# A nanobody against Cmr5

The target was the CRISPR type III-B/RAMP module-associated protein Cmr5 from Thermoanaerobacteraceae.

Target sequence: MSDRESIKTTANDRAKFAYECVKKVCENQDEEFRKNYKSYSKKLMAMIKINGFGATLAFMKGSFQKKGGKAYKELYNNIDTWLKLRSCPVSSFYNNAEGRDMVEKVLSLESDSYRVITKEVMEFINWIRRFAEGMIMDD

Starting nanobody, numbered sequentially rather than by an antibody scheme: EVQLVESGGGLVQPGGSLTLSCAASGFTSSNYDRAWYRQAPGKKRELVAYILPDGGSYYMKSVKGRFTISRDNAKNSVYLQMNSLRAEDTAVYYCAAVSPDILKRYWGQGTLVTVSS

Backbone model:
Amino acid sequence: MSDRESIKTTANDRAKFAYECVKKVCENQDEEFRKNYKSYSKKLMAMIKINGFGATLAFMKGSFQKKGGKAYKELYNNIDTWLKLRSCPVSSFYNNAEGRDMVEKVLSLESDSYRVITKEVMEFINWIRRFAEGMIMDD
Amino acid sequence: EVQLVESGGGLVQPGGSLTLSCAASGFTSSNYDRAWYRQAPGKKRELVAYILPDGGSYYMKSVKGRFTISRDNAKNSVYLQMNSLRAEDTAVYYCAAVSPDILKRYWGQGTLVTVSS
Repeated sequence: MSDRESIKTTANDRAKFAYECVKKVCENQDEEFRKNYKSYSKKLMAMIKINGFGATLAFMKGSFQKKGGKAYKELYNNIDTWLKLRSCPVSSFYNNAEGRDMVEKVLSLESDSYRVITKEVMEFINWIRRFAEGMIMDD
Repeated sequence: EVQLVESGGGLVQPGGSLTLSCAASGFTSSNYDRAWYRQAPGKKRELVAYILPDGGSYYMKSVKGRFTISRDNAKNSVYLQMNSLRAEDTAVYYCAAVSPDILKRYWGQGTLVTVSS
């Protein structure tokens, strides 16, 4: 594998995993779940910018048991899984963070690690909302 | 005004091939995602293939290995090469363009593909 392919693989892997996440949502028969996932994926960027990544995660987790909570749980799990994958550029920082759950891990991070992980999550969410717009039908 | 126009549909026998084309006008689509969907009678419209500006492409399971999506940014066009066609591929095929900046999807009018003896 060439050095150029190796460098490009990380960007392709982010998009590829985001595609698989949205494809799984498209295969879910619950129309309300699909619509909420699409809608919430578009709002996450603003929520992170306004409230910060850690506060956004706490909000999502607090919403799991409420109406629409299944879609927040899916998005939360998509982010957690991406951050754990070896193909994710920040996975070493994330996997070594203290805590059992993503929100605990993120709140335990030093400023530099927190900033780098937040930036990576925003890149990943941008692919999620792009694929959600293209793939999830508004029936 | 954004317009997408499909062409290349028709009647073809099982095992045959067709190439669908979709030209975009009213905008430069080179930064857009492009896609093909299809809608069989009595069924919901479904994604067939999706292609990114850099050529990265994704397919529904049932068409992978048989269909190829491609794009020509200079002609503002996207294509779907359909090989080894089956009766269940019979549908109206729609092209789409997705703006990554405003997250809006645009549709063409559709072209009918019928796979029948």

Nothing was measured experimentally; all structures and binding effects were computed.

## CDR2 and CDR3

The first step, D54Y+K104Y, ranked lower than the starting design, which remained the reference, the best design so far. Tyrosines replaced charged binder residues in CDR2 and CDR3. Neither design could be placed reliably on Cmr5, so contacts offered no explanation.

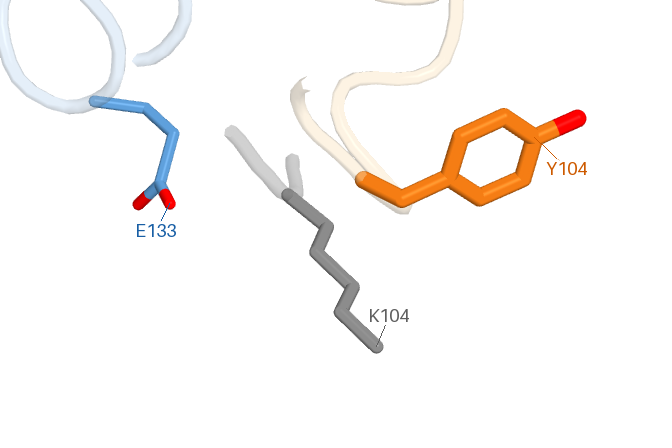
K104Y near target Glu133, with the old side chain gray, the new one orange and the target blue. The close-ups each come from a single predicted structure, whose polar contacts are dashed; only those that persist from model to model count as bonds in the text.

D101L+R105K was predicted to bind better and became the reference. A defined complex now emerged, in which binder Lys105 lay against target Gly134 and hydrogen-bonded to the backbone of Glu133 and Gly134, despite the like charge of target Lys38 nearby. Binder Leu101 made no consistent contact. Lysine may have fitted this backbone better than the broader arginine, although the two substitutions were not separated.

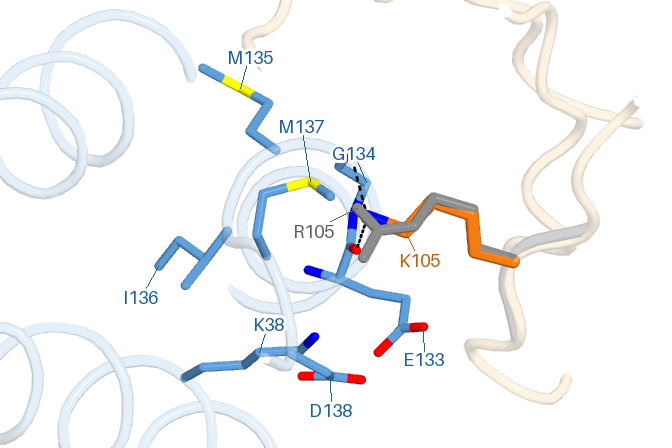
R105K beside target Lys38 and the stretch from Glu133 to Asp138.

V98W+L103D was expected to hurt severely. In the reference, binder Val98 touched target Gly134, while Leu103 rested against target Lys42, Arg129 and Glu133. The variant had no dependable binding mode. Tryptophan may have been too bulky, or aspartate a poor partner for the aliphatic stems of those charged side chains.

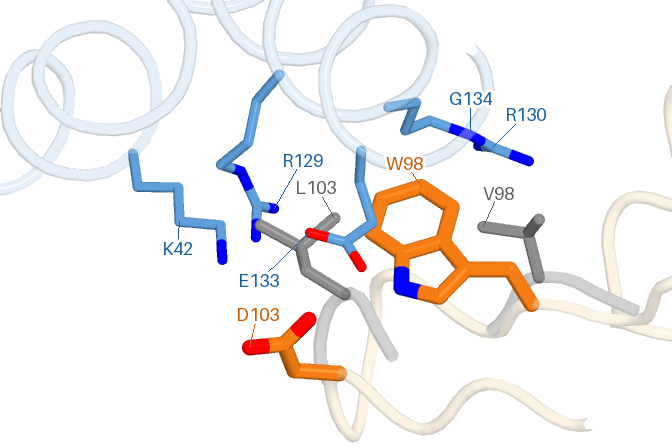
V98W+L103D with target Lys42, Arg129, Arg130, Glu133 and Gly134.

Y50L+K105H ranked far lower. Binder Tyr50 had covered target Phe131, Gly134 and Met135, a nonpolar patch suited to an aromatic ring. Leucine lacked that flat face, and histidine lacked the reach of lysine. Either loss could explain why the nanobody's position became uncertain.

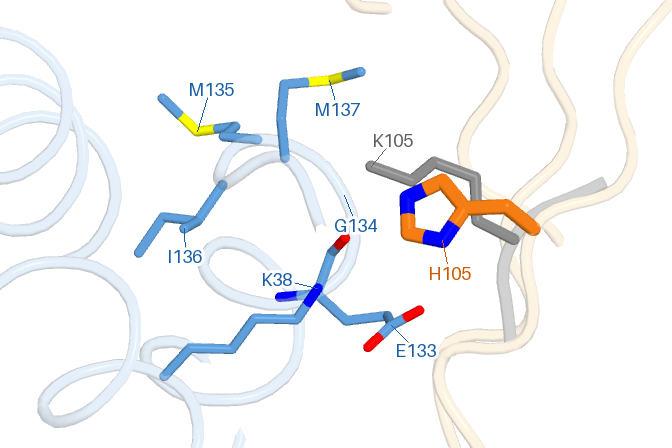
K105H, superimposed on the reference pose, near target Lys38, Glu133 and Gly134.

At the same positions, Y50E+K105N was predicted to destabilize the complex greatly. Again no clear arrangement emerged. Glutamate would have brought a charge to the nonpolar patch, and asparagine may have been too short to reproduce the lysine's hydrogen bonds.

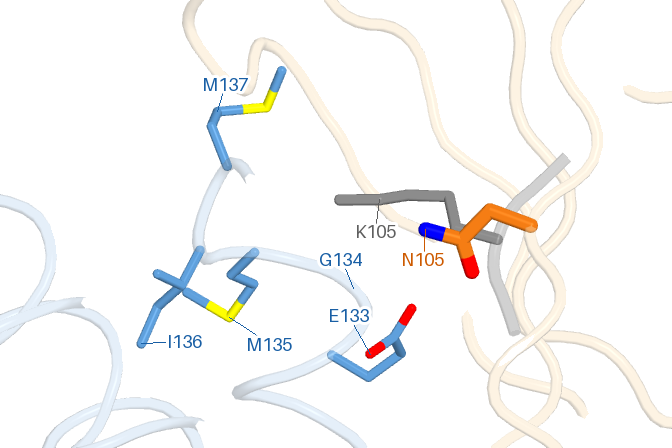
K105N, overlaid on the reference pose, beside target Glu133 through Met137.

## The CDR3 tip at target Arg129 and Arg130

P100T+L103I was expected to help and was carried forward. Binder Thr100 lay against target Arg130, as proline had. Ile103 kept the leucine's contacts with target Arg129 and Glu133 but exchanged Lys42 for Arg130. Binder Lys105 gained packing against target Glu133 while losing its hydrogen bond to Gly134. The two β-branched residues may together have seated the loop more snugly on the helix.

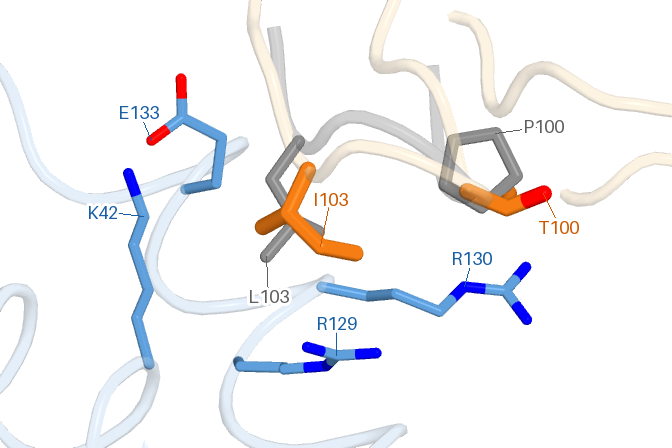
P100T+L103I among target Lys42, Arg129, Arg130 and Glu133.

With S99N+T100L, the nanobody was predicted to bind worse than this new reference. Neither serine nor asparagine at binder position 99 engaged Cmr5 consistently, and Leu100 met target Arg130 just as threonine had. The larger side chain found no new partner, but the contacts did not explain the decline.

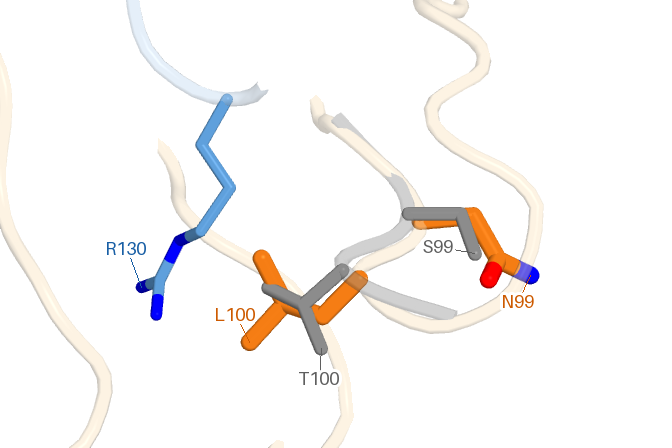
S99N+T100L near target Arg130.

## The edge of the interface

G56T+S99D ranked higher, and both substitutions were kept. Binder Thr56 grazed target Asn12, where glycine had made no lasting contact, and position 99 still had no regular partner. Aspartate might have complemented the target's arginines at a distance, but no salt bridge supported that idea.

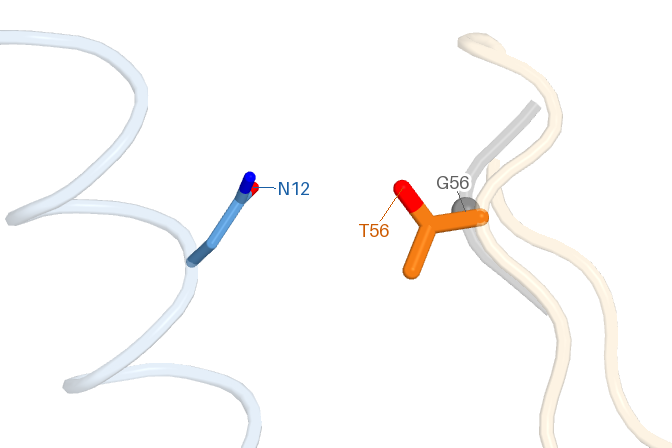
G56T next to target Asn12.

R34A+G55A was predicted to stabilize the complex and gave the next reference. Neither binder position held a steady contact before or after, although framework Met60 now reached target Lys23. The benefit was presumably indirect, perhaps through loop shape or reduced positive charge near a basic target surface.

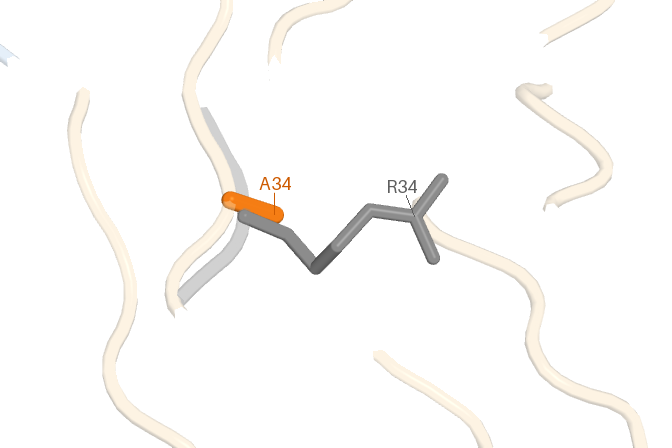
R34A, with no target residue close enough to be drawn.

## The aromatic contacts at target Tyr19 and Phe131

Y58F+K105H was predicted to bind far worse. Binder Tyr58 had packed against target Tyr19 and Phe131, while Lys105 by now hydrogen-bonded to the backbone of target Glu133 and Ile136. The variant could not be positioned with confidence. Because phenylalanine preserved the ring, suspicion fell mainly on the loss of lysine.

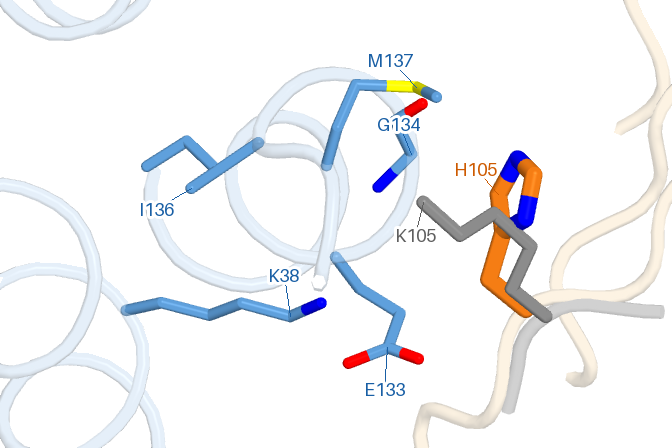
K105H with target Lys38, Glu133, Gly134, Ile136 and Met137.

The next step, Y58M+V98H, ranked far below the reference. It removed the ring facing target Tyr19 and Phe131 and put a larger, polar group where binder Val98 had touched target Glu133. No reliable structure was available to show which mattered more.

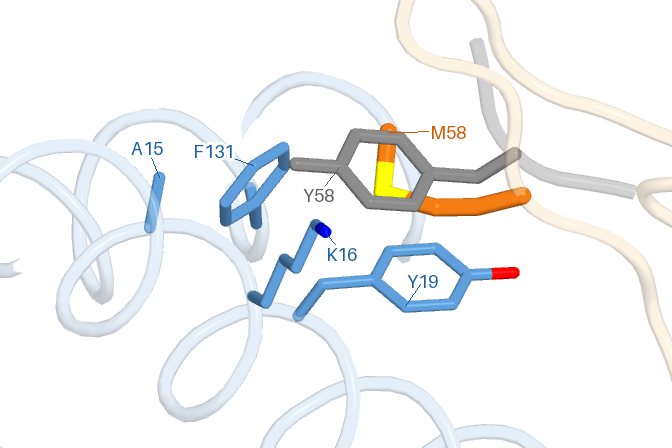
Y58M facing target Ala15, Lys16, Tyr19 and Phe131.

Y58V+K105H was expected to hurt badly. Valine probably could not span the two target rings that tyrosine had touched. As in both earlier variants carrying His105, the binding mode was unresolved, which strengthened the case for lysine without isolating it.

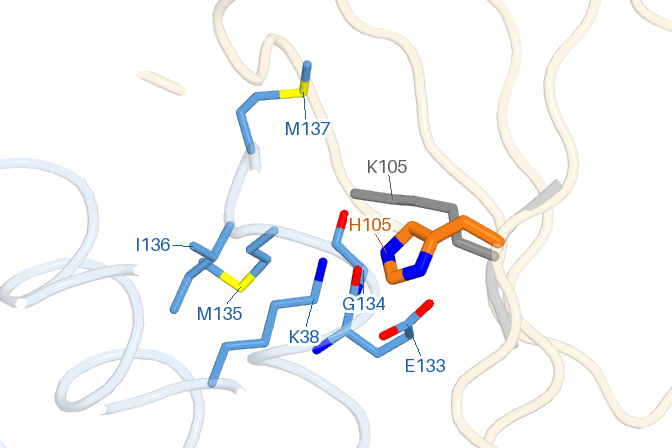
K105H, placed on the reference pose, near target Lys38 and Glu133 through Met137.

Y50V+Y58F ranked lower, though less steeply. Binder Phe58 retained target Tyr19 and Phe131 and added Lys16, suggesting that the hydroxyl was dispensable for this packing. Val50, however, only brushed target Tyr19 and Phe131, giving up Gly134 and Met135. Elsewhere, binder Asp33 and Met60 lost their packing and Tyr37 lost its hydrogen bond to target Met135, although binder Lys105 regained one to target Gly134.

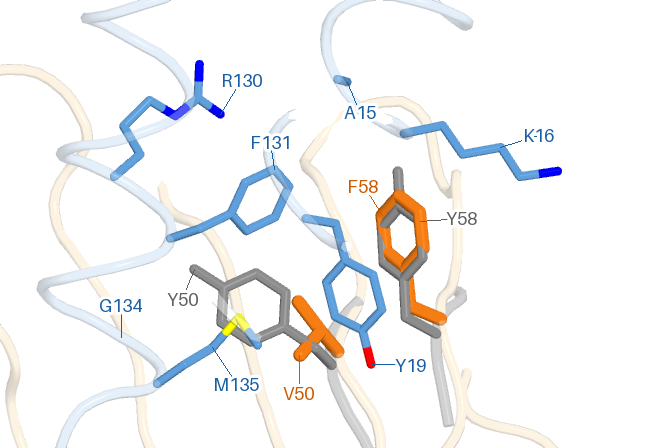
Y50V+Y58F with target Lys16, Tyr19, Phe131, Gly134 and Met135.

Y50Q+P53W was predicted to destabilize the complex strongly. A flexible amide replaced the ring over the nonpolar patch, and a bulky indole replaced a proline that had only skimmed target Arg130. With the variant's placement uncertain, lost packing and a distorted CDR2 were both plausible causes.

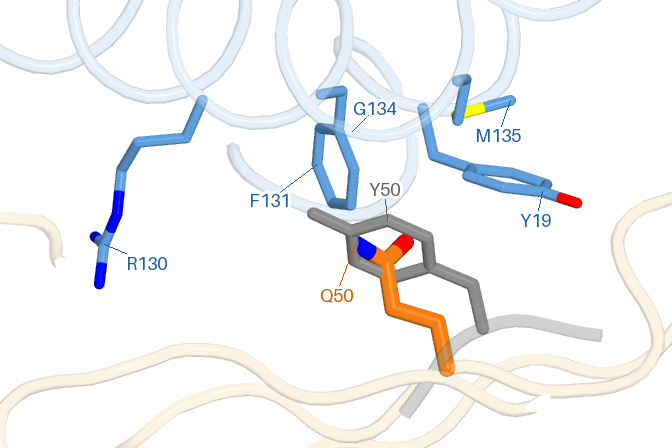
Y50Q near target Tyr19, Arg130, Phe131, Gly134 and Met135.

## The target's arginines and the neighbouring rings

T100E+I103Y ranked far lower. This was despite new polar contacts with target Arg129, a salt bridge from binder Glu100 and a hydrogen bond from Tyr103. The tyrosine lacked isoleucine's packing against target Arg130 and Glu133. Binder Lys105 also lost its packing and a backbone hydrogen bond with target Glu133, while gaining a bond to Gly134. The added polar contacts apparently could not make up for the loss of close fit around Glu133.

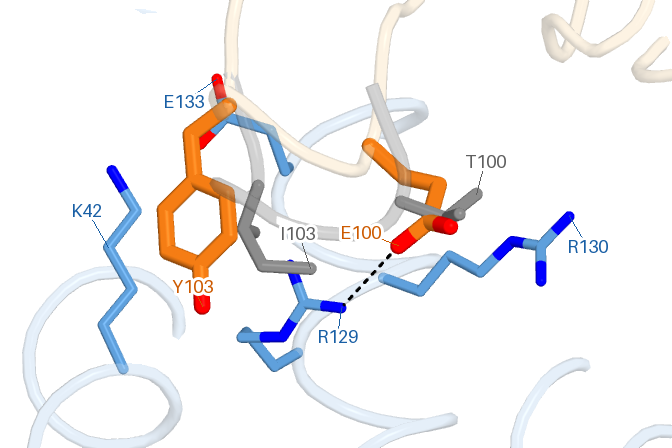
T100E+I103Y among target Lys42, Arg129, Arg130 and Glu133.

For Y58L+Y59H, much worse binding was predicted. Binder Leu58 kept target Tyr19 but no longer reached Phe131, while position 59 made only glancing contact with Tyr19 before and after. Hydrophobicity alone thus seemed insufficient at position 58, where a ring could bridge both partners.

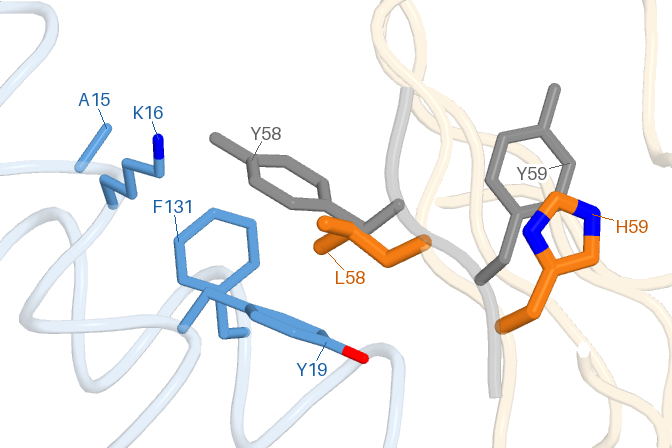
Y58L+Y59H beside target Ala15, Lys16, Tyr19 and Phe131.

D33N+Y58V was expected to hurt greatly. Binder Asp33 had formed a salt bridge with target Arg130, which neutral asparagine could not preserve, and valine again removed the bridging ring. No trustworthy complex emerged, and either loss could have been responsible.

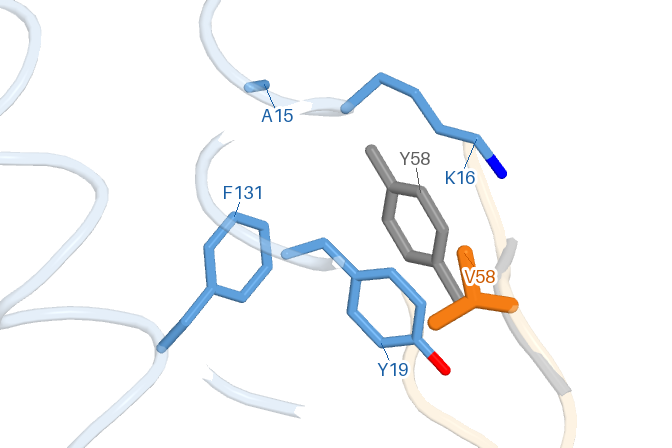
Y58V, superimposed on the reference pose, with target Ala15, Lys16, Tyr19 and Phe131.

Y50F+I103T was predicted to bind much worse. Binder Phe50 kept target Phe131 and Gly134 but lost Met135. Thr103 hydrogen-bonded to target Arg129 and still touched Glu133, yet packed against neither arginine. Binder Asp33 and Leu52 also lost packing, and Tyr37 lost its bond to target Met135. Two small truncations seemed to have loosened a wide area, though their shares could not be separated.

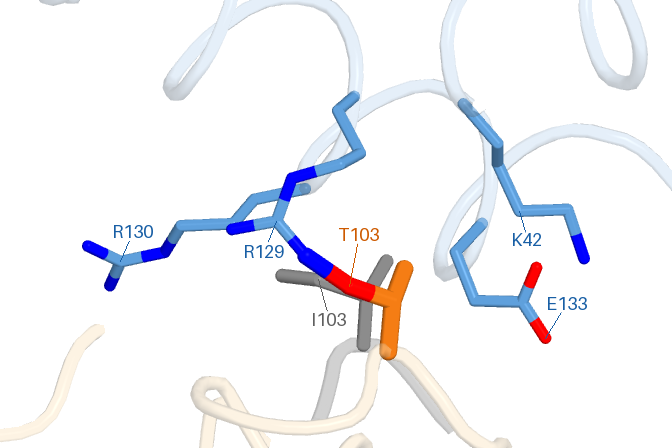
I103T with target Lys42, Arg129, Arg130 and Glu133.

## The whole interface

The best design carried R34A+G55A+G56T+S99D+P100T+D101L+L103I+R105K. It ranked far higher than the starting nanobody, and its interface was predicted with moderate confidence.

Final sequence: EVQLVESGGGLVQPGGSLTLSCAASGFTSSNYDAAWYRQAPGKKRELVAYILPDATSYYMKSVKGRFTISRDNAKNSVYLQMNSLRAEDTAVYYCAAVDTLIIKKYWGQGTLVTVSS

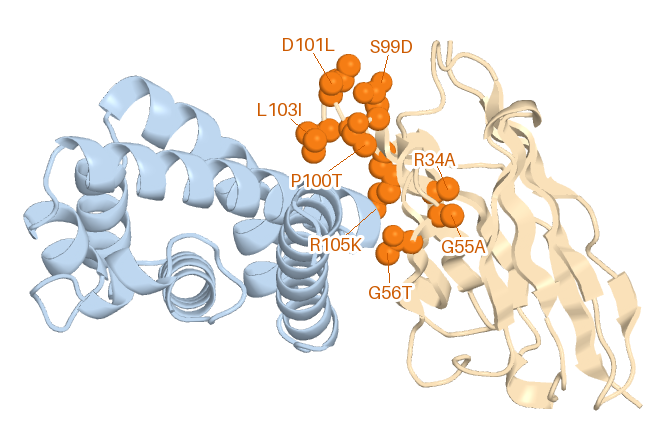
The final complex, with Cmr5 pale blue, the nanobody pale orange and side chains that differ from the start as orange spheres.

The predictions favored a binder that fitted closely along target Arg129 through Met137. In CDR2, this meant tyrosine at 50 over the nonpolar patch and an aromatic ring at 58 spanning target Tyr19 and Phe131. In CDR3, it meant compact, branched side chains at 98, 100 and 103, with lysine at 105 bonding to the target backbone. Binder Asp33 supplied a countercharge for target Arg130, while framework Tyr37, Arg45, Leu47 and Trp107, never varied, packed around target Met135 and Met137.

Because substitutions came in pairs, these preferences remained inferences. The predictions disfavored designs that removed either CDR2 ring, replaced Lys105, enlarged Val98, or traded the packing of Ile103 for polar contacts.